Interviewer: One lysine on the target, a bacterial HTH hxlR-type domain-containing protein, meets all three heavy-chain binding loops of this antibody Fv.

The target is: MIYNKKALFLYHVSFSIVGVKEGSILSKVDSINQECPMEIALNLLSGKWRLKILYYLLKGESIHFNQLQRLLGDITTKVLTAQLRILEEAGIVSRVVYDESPIRVKYSMTDTGKTLIPLMTELCNWGKTYKKSRL

The starting design is: VH: QVQLVQSGAEVKKPGASVKVSCKAFGYTFTWDDIHWVRQAPGQGLEWVGWIFPFDGITNYAQKFQGRVTMTRDTSISTAYMELSRLRSDDTAVYYCARSVTLDRALDIWGQGTMVTVSS VL: DIQMTQSPSSVSASVGDRVTIACRASESIFKFLNWYQQRPGKAPQLLIYAASKLQSGVPSRFSGSGSGTDFTLTINSLQPEDFATYYCQQGLSGPPTFGGGTKLEIK

Predicted complex (target, then binder):
Amino acid sequence: MIYNKKALFLYHVSFSIVGVKEGSILSKVDSINQECPMEIALNLLSGKWRLKILYYLLKGESIHFNQLQRLLGDITTKVLTAQLRILEEAGIVSRVVYDESPIRVKYSMTDTGKTLIPLMTELCNWGKTYKKSRL
Amino acid sequence: QVQLVQSGAEVKKPGASVKVSCKAFGYTFTWDDIHWVRQAPGQGLEWVGWIFPFDGITNYAQKFQGRVTMTRDTSISTAYMELSRLRSDDTAVYYCARSVTLDRALDIWGQGTMVTVSS
Amino acid sequence: DIQMTQSPSSVSASVGDRVTIACRASESIFKFLNWYQQRPGKAPQLLIYAASKLQSGVPSRFSGSGSGTDFTLTINSLQPEDFATYYCQQGLSGPPTFGGGTKLEIK
Repeated sequence: MIYNKKALFLYHVSFSIVGVKEGSILSKVDSINQECPMEIALNLLSGKWRLKILYYLLKGESIHFNQLQRLLGDITTKVLTAQLRILEEAGIVSRVVYDESPIRVKYSMTDTGKTLIPLMTELCNWGKTYKKSRL
Repeated sequence: QVQLVQSGAEVKKPGASVKVSCKAFGYTFTWDDIHWVRQAPGQGLEWVGWIFPFDGITNYAQKFQGRVTMTRDTSISTAYMELSRLRSDDTAVYYCARSVTLDRALDIWGQGTMVTVSS
Repeated sequence: DIQMTQSPSSVSASVGDRVTIACRASESIFKFLNWYQQRPGKAPQLLIYAASKLQSGVPSRFSGSGSGTDFTLTINSLQPEDFATYYCQQGLSGPPTFGGGTKLEIK
């Protein structure tokens, strides 16, 4: 099944019910066109660890795997590896191998990933305001 | 009402250490980074490092690596910067300043602490 | 590290003048550029963040513009209290780095 990124972009906001049912050709087209921009972002950013990983990478610039694992606390190596792979494949995080002795691998945000800074800043600001309003 | 209040001026001999305090008022201390920035007499601003008071993670300028230690005491909303093996060219006003987490704009500054290293 | 270059290093102007200060980054910092004012003997104060947004309490005669590598601070209708040194600073990555400063002297 080939998905056009633009068609997926519209996937959740495009609901065309023209007397068709699930499984029809129109149903498939509607499904492809229904993905909304919010959901595209959440598919990349959601999860127990992903925003926290992004947060530390934005603060620390370039971080070794083990240091990032320590900062995150109880995350397992398997889970952190999987999370970093997802972000790398999405073009948000890069893995850089330094030719040193011993060889060093660091993770950092890409230029695309750094465009998340305003969003994450506003998310933190909203959280602060929300917490204050509940007190 | 939001403010950072620093400890008083210090005079030190070369080879000594200095520890400057920075007490936060009017906001949740653990939410925002505290940066340290110094300014030698007649000179510009030089970044020393930051600390995130929530978990104590630090980041130091390479120039100060091995000589600077930044700590905090969350029970009294206070950050500290300790600089060791002082030299005459460490003579400067040392500022603490707050930044919102990922926004490295330094929106609130302490009054500054003059550290004089006399040879 | 991202290097920040300010120009001019000093400028003399009269009350009521319009002054423009330039700041250039060694690589793109998008809009992560901050401006500070430092009056003699005082701590710096944030004027502009995110290249163009006025900090709360800053007079509207101050404005910032630019993106990428080239940024400008403009002060319209200079007042006596604007006699100070101005610094730009990148907030994007690496050690936050400051420009060398621009001293504004009033004739």

How is that lysine held?

Designer: Target K59 forms a salt bridge with HC D33, lies against HC W50 and HC F52, and accepts a hydrogen bond from HC R104 at its backbone. HC and LC mark the antibody's heavy and light chains, numbered sequentially, and unmarked residues are the target's. All structures and outcomes here are computed predictions, with no measurements behind them.

Interviewer: What does LC S93->E, in CDR-L3, do?

Designer: It ranks worse than the start. The serine rests against K114, so glutamate looks like a natural partner, but the variant has no reliable pose to explain the loss.

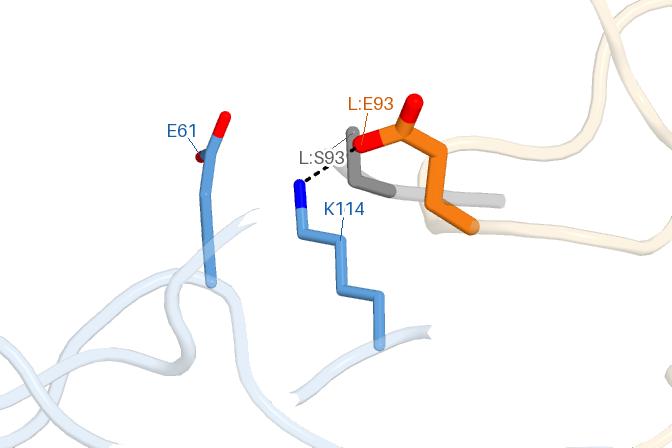
LC S93->E beside E61 and K114, with the old side chain gray, the new one orange and target residues blue. Only one of the repeated predictions is pictured each time, with dashes for its possible hydrogen bonds; the text follows the consensus of the predictions, so the two can differ.

Interviewer: And HC L102->W, in CDR-H3?

Designer: That is expected to hurt. Leucine sits in a hydrophobic patch formed by Y55, L58, I117 and M120. Tryptophan may be too bulky for it, though its placement is uncertain.

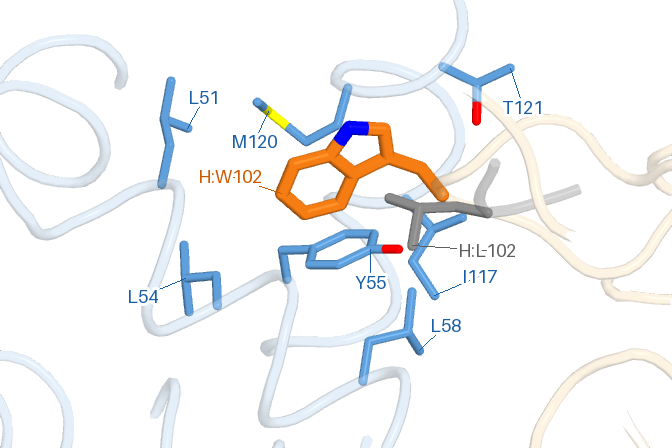
HC L102->W among Y55, L58, I117 and M120.

Interviewer: What about HC W31->D, in CDR-H1?

Designer: It is a predicted loss. Tryptophan lies against K128 and K131, whose long carbon chains suit a broad ring. Aspartate offers opposite charge but little surface, and no dependable pose emerges.

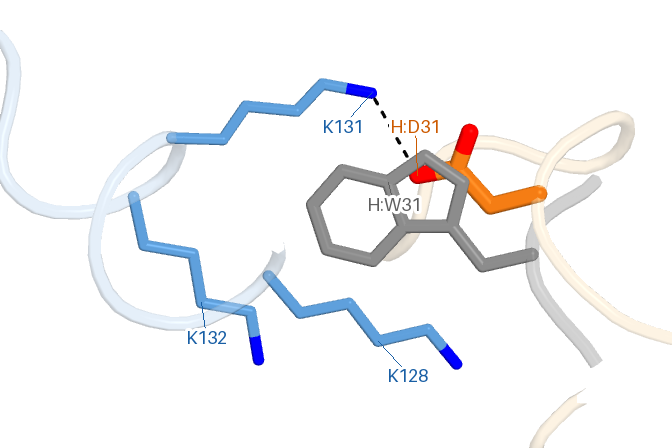
HC W31->D near K128, K131 and K132.

Interviewer: How does HC D103->Y fare in CDR-H3?

Designer: The calculation disfavors it. Aspartate only grazes T121 and tyrosine cannot be placed reliably, so the contacts leave this unexplained.

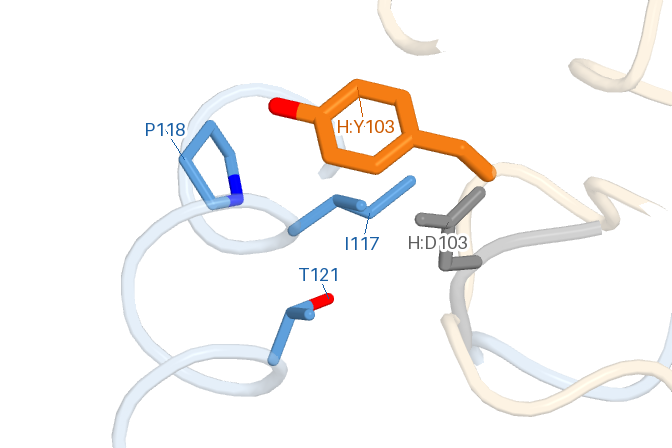
HC D103->Y near I117, P118 and T121.

Interviewer: Suppose a round combines HC W31->D / HC R104->K?

Designer: The pair ranks worse, with an uncertain pose. In CDR-H3, lysine might not reproduce arginine's hydrogen bond to the K59 backbone. But HC W31->D is already disfavored alone, so the lysine's effect is unknown.

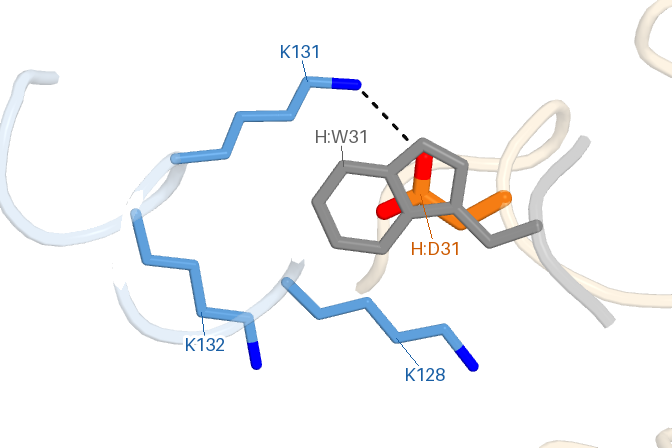
HC W31->D with K128, K131 and K132.

Interviewer: And HC I57->V / LC S93->R?

Designer: That is a predicted loss, so the start remains the running best. Valine shortens a CDR-H2 side chain that touches L71, and arginine could bring positive charge near K114. Either might matter, but the modelled complex is unreliable and neither replacement is tested alone.

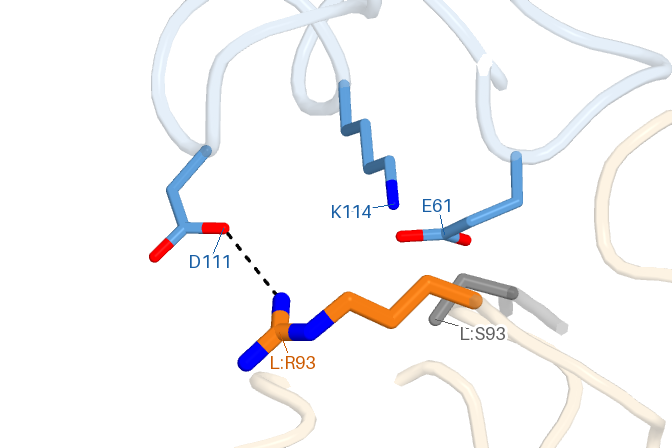
LC S93->R near E61, D111 and K114.

Interviewer: What happens with HC I57->F?

Designer: It ranks far better and becomes the running best. Isoleucine reaches only L71, while phenylalanine keeps that contact and adds Y56, G60 and I63. The larger ring seems to cover a mostly nonpolar surface that isoleucine leaves open.

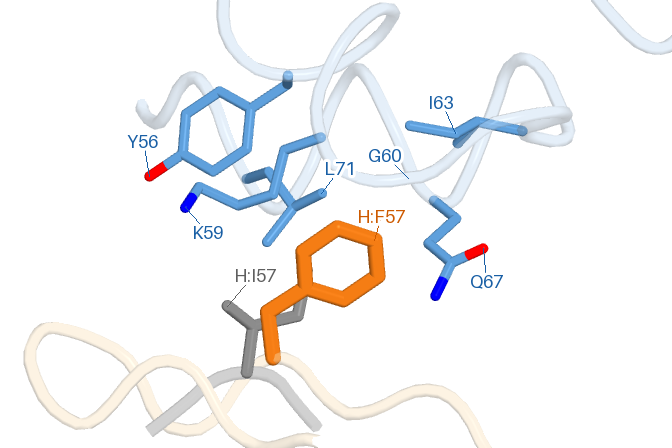
HC I57->F among Y56, G60, I63 and L71.

Interviewer: On that background, what about LC P95->K, in CDR-L3?

Designer: It is a predicted gain and is carried forward. Proline has no lasting contact with the target, whereas lysine just brushes E61, and HC R104 now also rests against K59. Charge attraction or a freer loop backbone could be responsible.

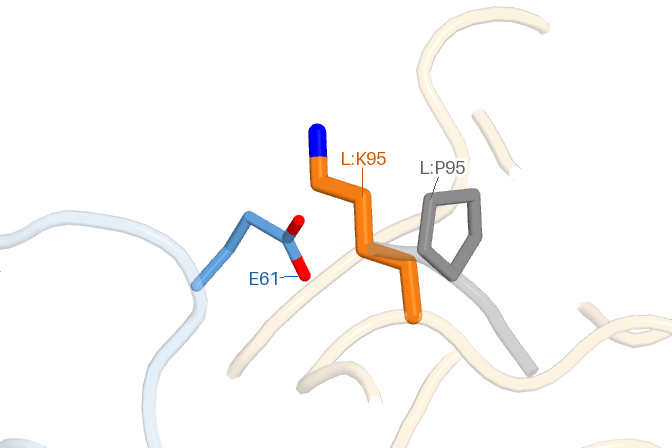
LC P95->K beside E61.

Interviewer: How about HC W31->N?

Designer: It is strongly disfavored by the calculation. In the running best, the ring spans K128, K131 and K132, while the asparagine variant has no trustworthy pose. Since small charged and neutral replacements both lose, the broad surface probably matters.

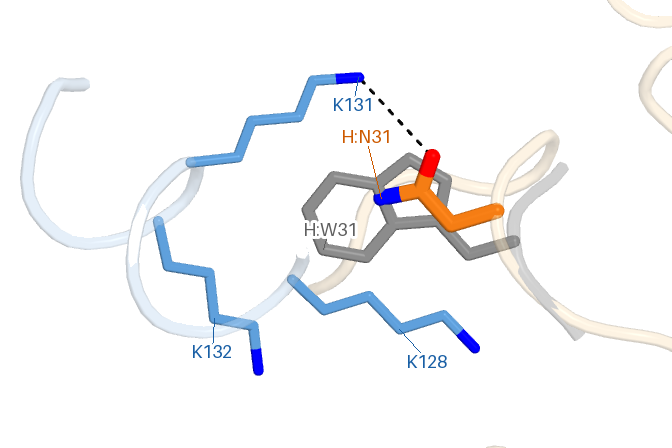
HC W31->N near K128, K131 and K132.

Interviewer: And HC T101->D, in CDR-H3?

Designer: It ranks about the same and is not kept. Both side chains lie against T121, and the added charge brings no apparent benefit.

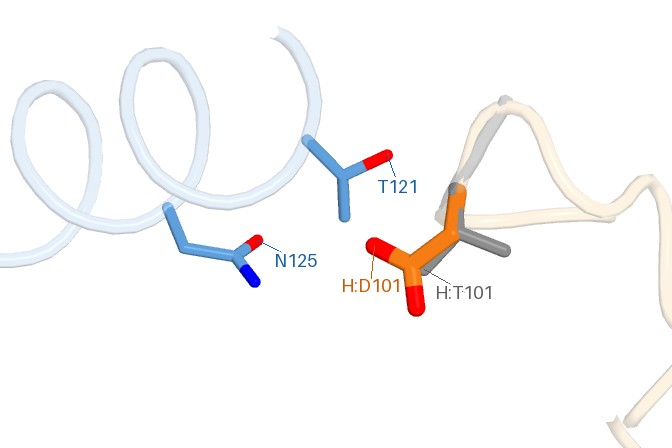
HC T101->D near T121 and N125.

Interviewer: What does LC G94->R do in CDR-L3?

Designer: It is expected to hurt badly. The glycine backbone hydrogen-bonds to E61. Arginine would complement that acid, but it may crowd the site or reshape the loop. Its position is too uncertain to tell.

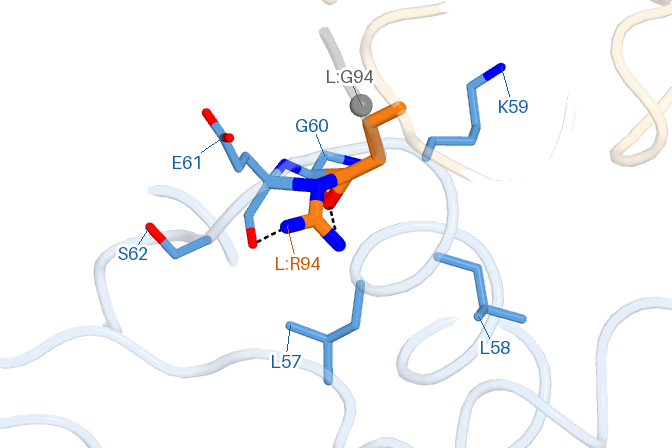
LC G94->R near K59, G60 and E61.

Interviewer: What of HC L102->P / LC F30->Y?

Designer: Together they are a large predicted loss, without a reliable pose. The leucine contacts Y55, L58 and M120, and the phenylalanine, in CDR-L1, meets D111. Proline could distort CDR-H3 and give up hydrophobic contact, but this round cannot separate the replacements.

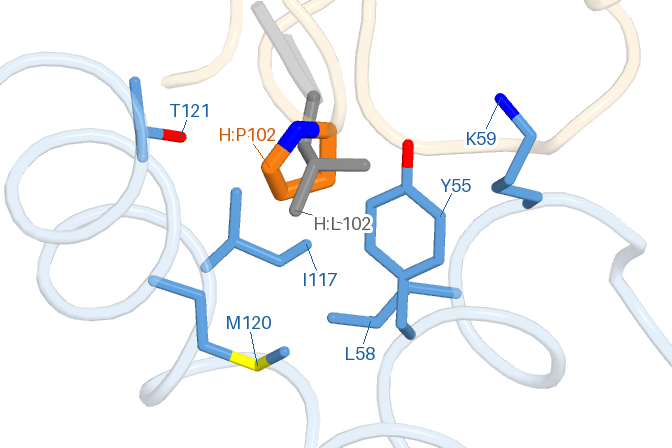
HC L102->P among Y55, L58 and M120.

Interviewer: And HC T101->N / LC F32->Y?

Designer: The calculation favors the pair, and both join the running best. Asparagine stays against T121. In CDR-L1, tyrosine keeps phenylalanine's contact with I117 but not with P118, and HC L102 loses touch with Y55. These contacts do not explain the gain, and neither replacement can take the credit alone.

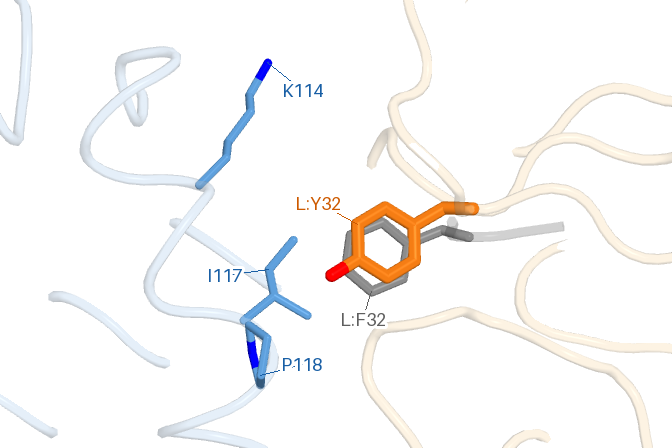
LC F32->Y near K114, I117 and P118.

Interviewer: How does HC W50->Y fare in CDR-H2?

Designer: It ranks worse. Tryptophan's packing against K59 gives way to a hydrogen bond from tyrosine to that residue's backbone. Meanwhile HC F52 loses Y55 and HC L102 loses M120. The new bond apparently does not repay the lost packing.

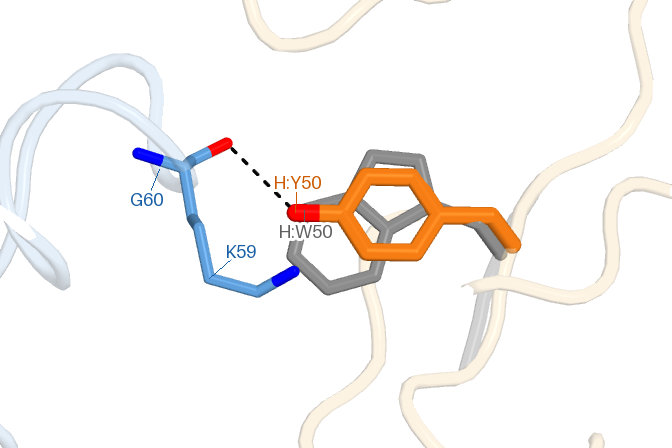
HC W50->Y beside K59 and G60.

Interviewer: What about LC S28->N, in CDR-L1?

Designer: The prediction is essentially unchanged, so serine stays. Neither residue makes sustained contact with the target, which fits a neutral result.

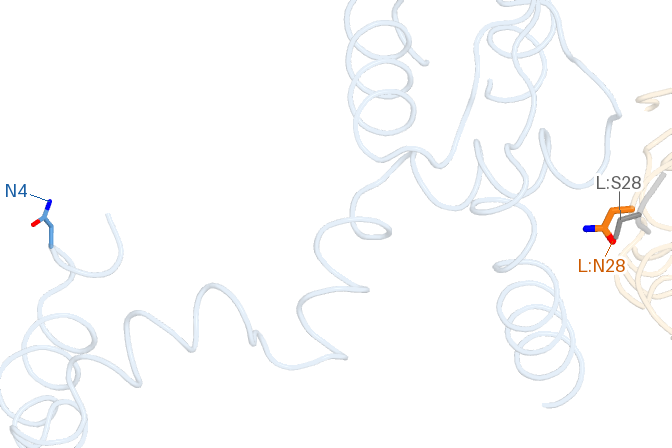
LC S28->N with target N4.

Interviewer: And HC F57->I?

Designer: That ranks far worse, so phenylalanine stays. Isoleucine retains L71 but gives up Y56, G60 and I63, and LC F30 loses its contact with K114. The reversal supports the ring's value in a second background.

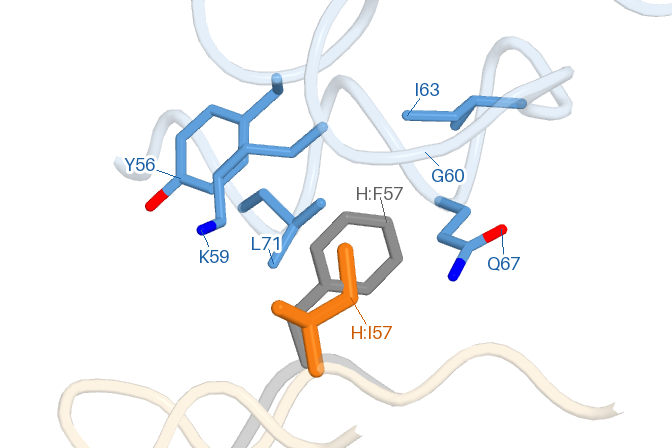
HC F57->I among Y56, G60, I63 and L71.

Interviewer: Which design ranks best overall?

Designer: The one carrying HC I57->F / HC T101->N / LC F32->Y / LC P95->K. It ranks far better than the start, and its interface is predicted with confidence.

Its sequence is: VH: QVQLVQSGAEVKKPGASVKVSCKAFGYTFTWDDIHWVRQAPGQGLEWVGWIFPFDGFTNYAQKFQGRVTMTRDTSISTAYMELSRLRSDDTAVYYCARSVNLDRALDIWGQGTMVTVSS VL: DIQMTQSPSSVSASVGDRVTIACRASESIFKYLNWYQQRPGKAPQLLIYAASKLQSGVPSRFSGSGSGTDFTLTINSLQPEDFATYYCQQGLSGKPTFGGGTKLEIK

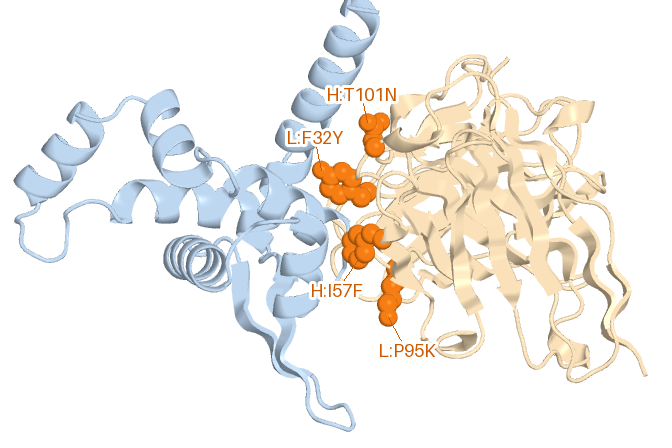
The whole final complex, with the target pale blue, the binder pale orange and side chains that differ from the start as orange spheres.

Interviewer: So what does this target want from a binder?

Designer: The predictions favor broad aromatic surfaces: HC F57 across Y56, G60, I63 and L71, HC W31 along K128, K131 and K132, and HC W50 against K59. At L58 and M120, they prefer the medium-sized, nonpolar HC L102 to tryptophan.

Polar contacts surround this packing. HC D32 and HC D33 form salt bridges with K128 and K59 respectively, HC D55 hydrogen-bonds to Y56, and HC R104 to the backbone of L58 and K59, though none is varied alone. The calculation also favors lysine at LC 95 beside E61, glycine over arginine at LC 94, and LC Y32 on I117 together with HC N101 on T121.

The predictions argue against shrinking those heavy-chain rings and against choosing residues by charge alone. Acids at HC 31 and LC 93 rank worse despite neighboring target lysines, and arginine at LC 94 ranks far worse despite nearby E61.